Biochemist: The target is a transposase IS110-like N-terminal domain-containing protein from Eubacteriales, possibly just one domain of it: MQKRESYLYVGMDLHKKTHTAVLVNCWNEKLETLVIENKPAEFEKLVKRVNRKAPSIGLTPVYGLENAYGHGRSLAVYLLEKGCVVKDVNPVLAYNRRRSAPTMKKNYEYDAYCVAMVLINQLHTLPDAKPADNYWTLS

The starting binder is a nanobody: QVQLQESGGGLVEAGGSLRLSCLGSGLTSIFNYVGWFRQAPGKEREFVASIHWRFGVTNYADSVKGRFTISRDNAKNTVYLQMSSLKPEDTAVYYCAGFGADIDDVWGQGTQVTVSS

Where do they meet?

Structural biologist: The structures and outcomes here all come from a prediction model, so real binding may differ. Numbering is sequential along each chain, with no antibody scheme. The binder's CDR1 and CDR2 loops meet target Asn25, Trp27, Glu29 and Leu31. Its framework residues Phe37 and Phe47, with Phe99 of CDR3, cover target Ser56, Ile57 and Gly58.

Biochemist: What does the replacement Asn59Val do?

Structural biologist: Binder Asn59, in CDR2, hydrogen-bonds to target Ser6 and rests against Gly58. The candidate ranks lower than the start and is dropped. It has no reliable predicted placement, but valine's inability to form that side-chain bond may matter.

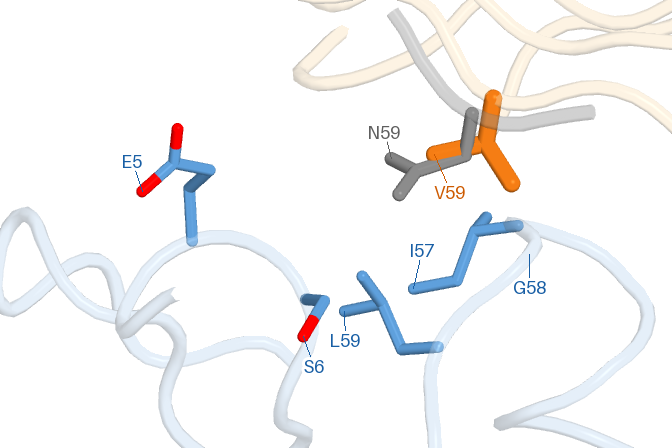
Asn59Val near target Ser6 and Gly58, with the old side chain gray, the new one orange and target residues blue. The close-ups each come from a single predicted structure, whose polar contacts are dashed; a bond that most other predictions lack is treated as absent in the text.

Biochemist: What about Asn32His?

Structural biologist: In CDR1, Asn32 hydrogen-bonds to target Glu29 and lies against Leu31. Histidine ranks worse, so the start stays. The binder's position becomes uncertain, perhaps because the ring fits poorly between those residues.

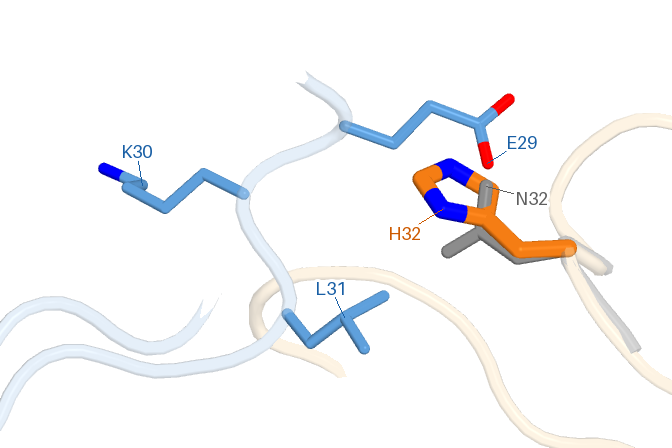
Asn32His beside target Glu29, Lys30 and Leu31.

Biochemist: And His52Asn?

Structural biologist: His52, in CDR2, touches target Trp27 and hydrogen-bonds to Glu29. This candidate ranks higher and becomes the best design so far. Asparagine keeps both contacts, while binder Asn32 trades its hydrogen bond to Glu29 for simple packing. The smaller amide may supply a donor to the carboxylate with less crowding.

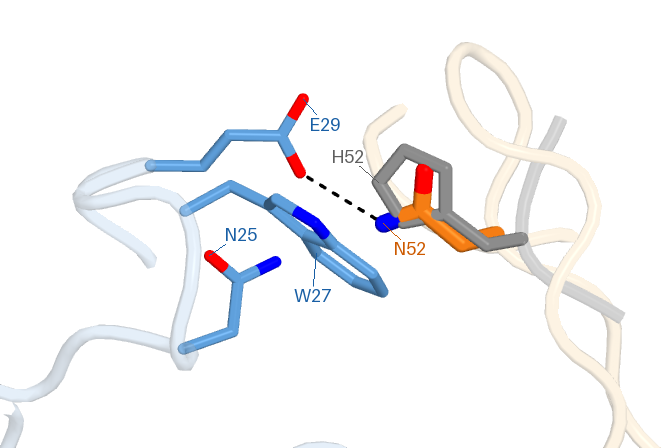
His52Asn with target Asn25, Trp27 and Glu29.

Biochemist: How does Phe55Arg fare on that design?

Structural biologist: Phe55, also in CDR2, leans on target Trp27. Arginine ranks better and is carried forward. It still lies against the tryptophan, and neighbouring binder Arg54 gains a salt bridge to target Glu29. Arginine's flat, positive end suits an aromatic face, which may contribute along with the new bridge.

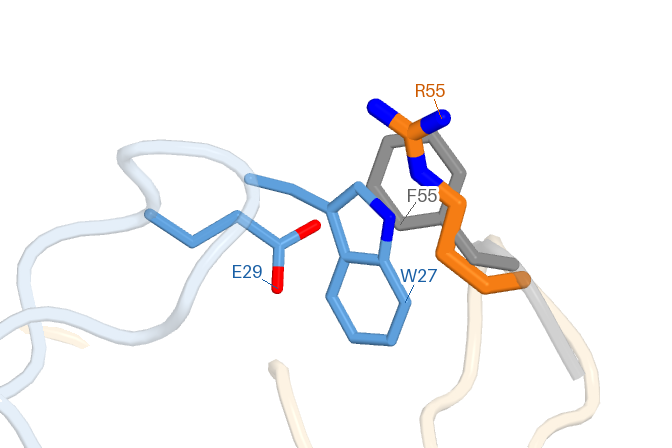
Phe55Arg with target Trp27 and Glu29.

Biochemist: What happens with Asp102Thr?

Structural biologist: Asp102, in CDR3, forms a salt bridge with target Lys30, pairs backbone to backbone with Leu31, touches Glu32 and hydrogen-bonds to the backbone of Thr33. It also sits near the like charge of target Glu109. The candidate ranks lower than the best design so far and is set aside. Threonine holds no lasting contact, suggesting that the carboxylate anchors the loop along this strand despite the nearby negative charge.

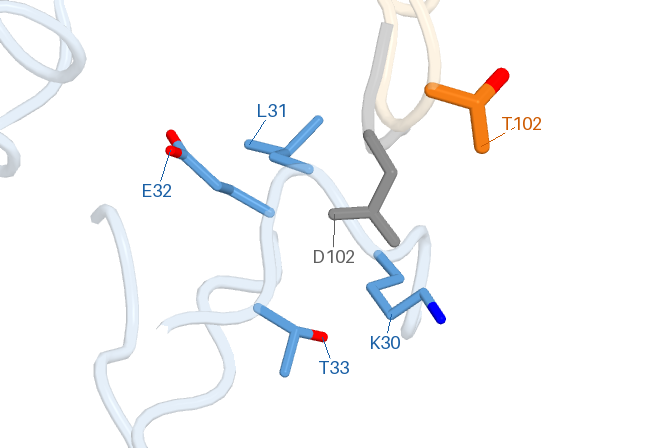
Asp102Thr along target Lys30, Leu31, Glu32 and Thr33.

Biochemist: And Arg55Asn?

Structural biologist: Binder Arg55 rests on target Trp27. With asparagine the design ranks far worse, so arginine stays. No dependable arrangement emerges for the complex. Phenylalanine and arginine can both cover an indole ring, and asparagine is probably too short to do so.

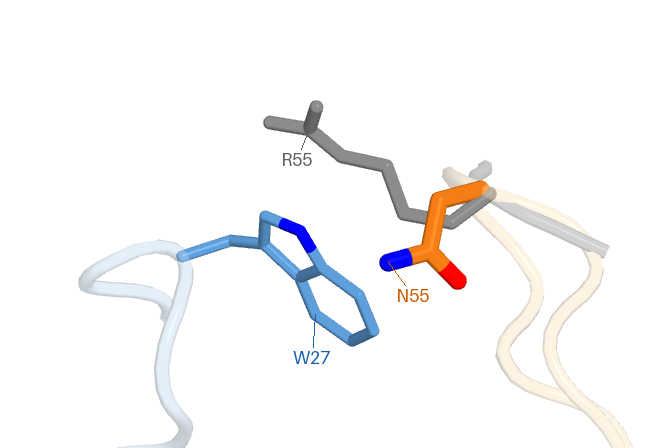
Arg55Asn, overlaid on the earlier design's pose, beside target Trp27.

Biochemist: What does Gly100Ile change?

Structural biologist: Gly100, in CDR3, only grazes target Leu31. The ranking is about level, and glycine is retained. Isoleucine merely brushes target Leu31 and Lys53, apparently burying too little surface to matter.

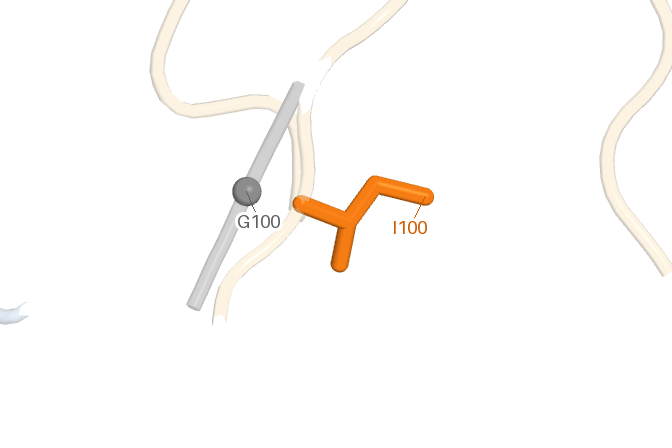
Close-up of Gly100Ile in the binder.

Biochemist: How about Asn32Asp?

Structural biologist: Binder Asn32 sits against target Leu31. This candidate ranks far lower and is discarded. Its placement is unresolved, but a plausible cause is repulsion between the new negative charge and nearby target Glu29.

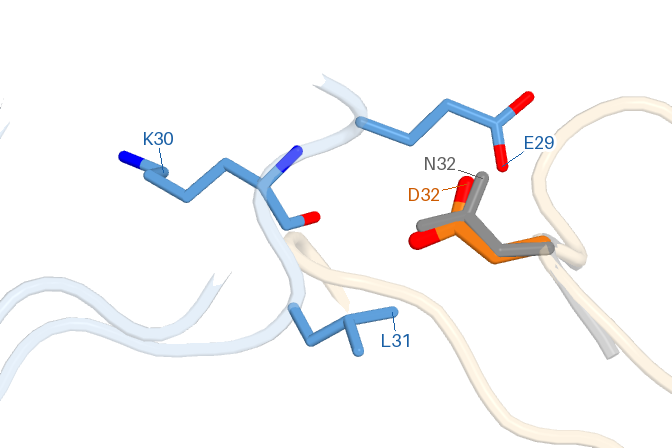
Asn32Asp, overlaid on the earlier design's pose, near target Glu29, Lys30 and Leu31.

Biochemist: What comes of Asn32Ile/Val57Ser?

Structural biologist: Asn32 again starts against target Leu31, while Val57, in CDR2, touches target Glu5 and Trp27. The pair ranks far higher, and both join the best design so far. Ile32 fits against target Glu29 and Leu31, and Ser57 keeps Trp27 but leaves Glu5. A branched hydrocarbon may suit the leucine and the glutamate's carbon stem better than asparagine, histidine or aspartate does. Neither replacement appears alone, though, so the credit cannot be divided.

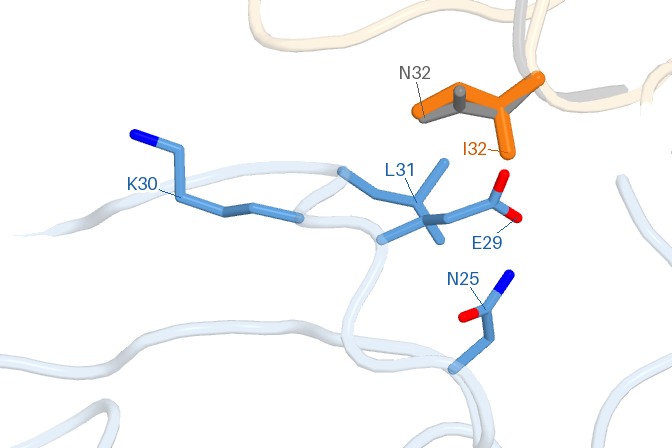
Asn32Ile among target Asn25, Glu29, Lys30 and Leu31.

Biochemist: And Asp105Trp?

Structural biologist: Asp105, in CDR3, has only a glancing contact with target Lys53. Tryptophan ranks far worse and is not kept. It hydrogen-bonds to target Ser56 and presses against Ser56 and Ile57, while binder Phe99 leaves Ser56 and picks up target Leu31 and Lys53. Added contacts need not help: the bulky ring may displace Phe99, and a negative charge near the lysine is gone.

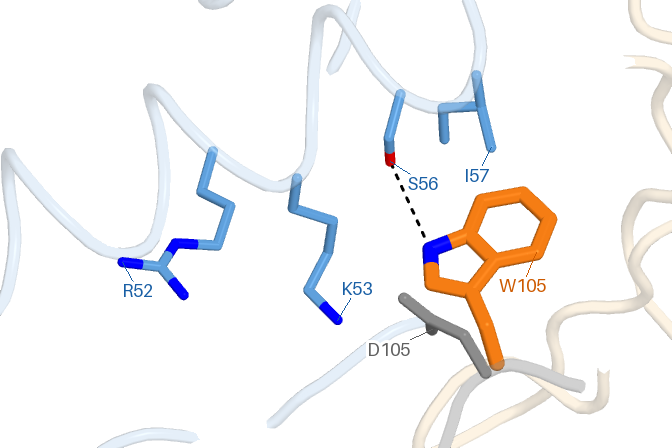
Asp105Trp with target Arg52, Lys53, Ser56 and Ile57.

Biochemist: Where does Phe31Leu land?

Structural biologist: Phe31, in CDR1, has no persistent contact with the target. The candidate ranks about the same, so phenylalanine remains. Leucine makes no stable contact either, which probably explains the indifference.

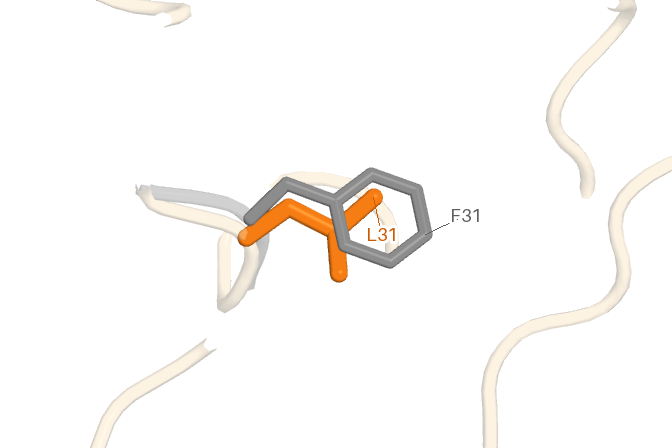
Close-up of Phe31Leu in the binder.

Biochemist: And Phe99Leu?

Structural biologist: Binder Phe99 covers target Ser56 and Ile57. Leucine ranks lower and is left behind. It reaches only Ile57, and the salt bridge from binder Arg54 to target Glu29 disappears. The broader aromatic ring likely spans this patch better.

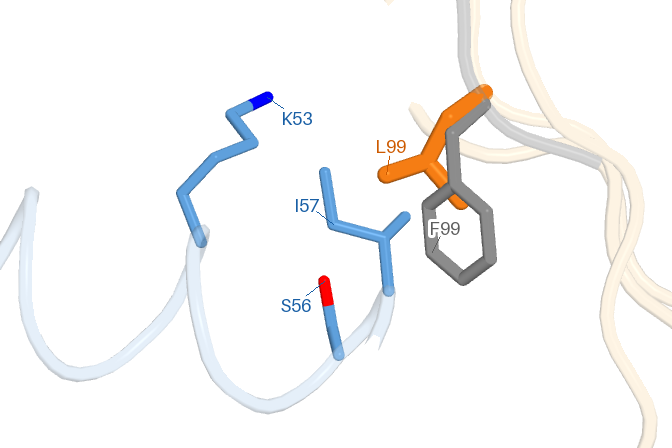
Phe99Leu facing target Lys53, Ser56 and Ile57.

Biochemist: What does Gly100Ile do now that the binder has Ile32 and Ser57?

Structural biologist: Gly100 still just skims target Leu31. Again the ranking hardly moves, and glycine stays. Isoleucine scarcely reaches Leu31, and although binder Asp102 picks up a contact with target Glu32, the added bulk seems to offer little.

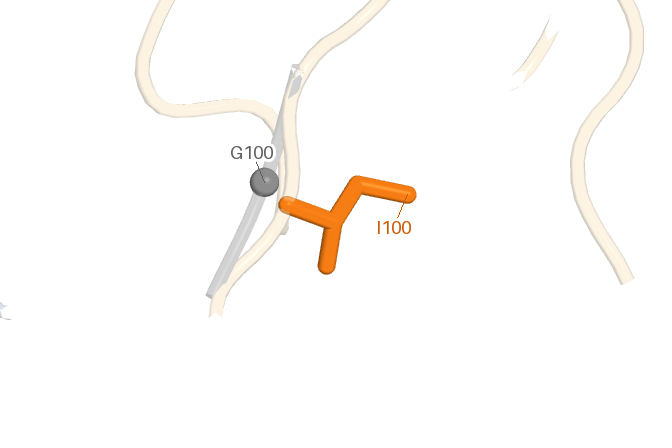
Close-up of the binder replacement Gly100Ile.

Biochemist: What about Tyr33Phe?

Structural biologist: Tyr33, in CDR1, hydrogen-bonds to target Asn25 and nestles against Leu31 and Ile57. The candidate ranks far lower, so tyrosine is kept. The prediction no longer settles on a trustworthy complex. Since only the hydroxyl is removed, its bond to Asn25 probably helps locate the ring between the two hydrophobic residues.

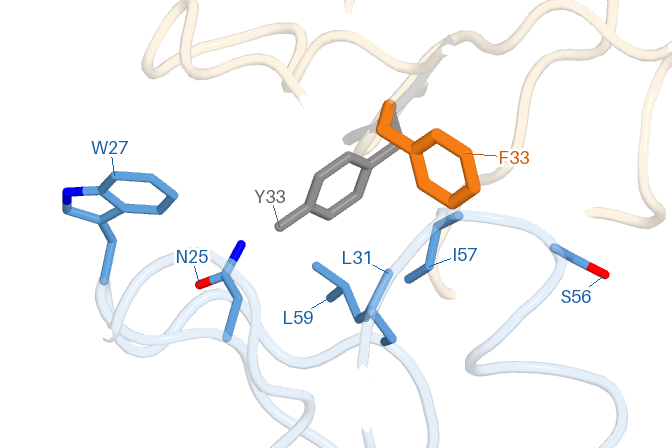
Tyr33Phe, overlaid on the earlier design's pose, among target Asn25, Leu31 and Ile57.

Biochemist: How does Ala101Ser do?

Structural biologist: Ala101, in CDR3, lightly touches target Lys30 and Leu31. Serine ranks better and is adopted. It hydrogen-bonds to the backbone of Lys30, and binder Asp102 gains contact with target Glu32, although binder Arg54 loses its salt bridge to Glu29. The small hydroxyl plausibly secures the loop against the target's main chain, outweighing that loss.

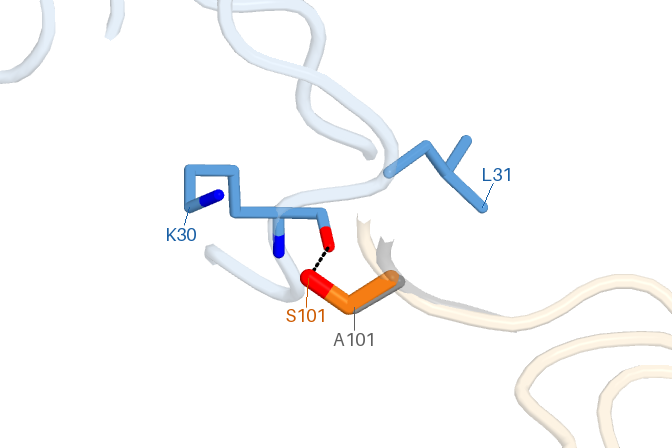
Ala101Ser beside target Lys30 and Leu31.

Biochemist: Which design is best overall?

Structural biologist: The one carrying Asn32Ile/His52Asn/Phe55Arg/Val57Ser/Ala101Ser: QVQLQESGGGLVEAGGSLRLSCLGSGLTSIFIYVGWFRQAPGKEREFVASINWRRGSTNYADSVKGRFTISRDNAKNTVYLQMSSLKPEDTAVYYCAGFGSDIDDVWGQGTQVTVSS

It ranks far higher than the start, and its interface is predicted with confidence.

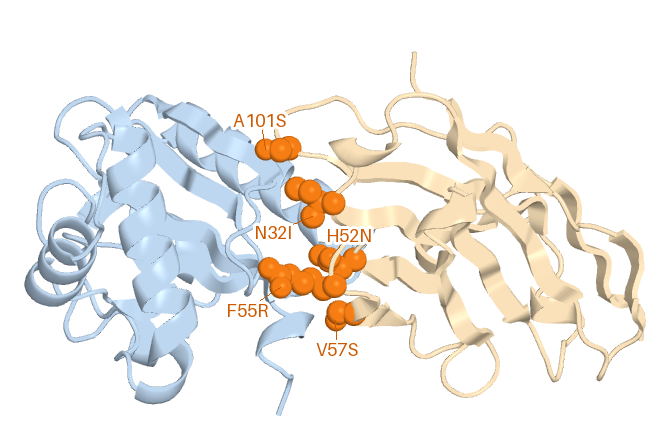
The whole final complex, with the target pale blue, the binder pale orange and side chains that differ from the start as orange spheres.

Biochemist: So what does this target want from a binder?

Structural biologist: The predictions favor binder Tyr33 at the centre, with its ring on target Leu31 and Ile57 and its hydroxyl at Asn25. Beside it they favor Ile32, at least when paired with Ser57. Around target Trp27 and Glu29, they prefer a compact hydrogen-bond donor, Asn52, and a long, flat-ended cation, Arg55.

In CDR3, they favor small polar Ser101 and acidic Asp102 along target Lys30 to Thr33, aromatic Phe99 over Ser56 and Ile57, and Asp105, which ends up in a salt bridge with target Lys53. Binder Phe37, Phe47 and Ser50 also line the patch around target Ser56 and Ile57, but no candidate varies them. Binder Asn59 is preferred to valine, though it retains only its contact with target Gly58 in the final design.

The changes to avoid in the binder, by these predictions, are histidine or a negative charge at 32, loss of the hydroxyl at 33, a short amide at 55, leucine at 99, threonine at 102 and a bulky ring at 105. Leucine at 31 and isoleucine at 100 are expected to make little difference.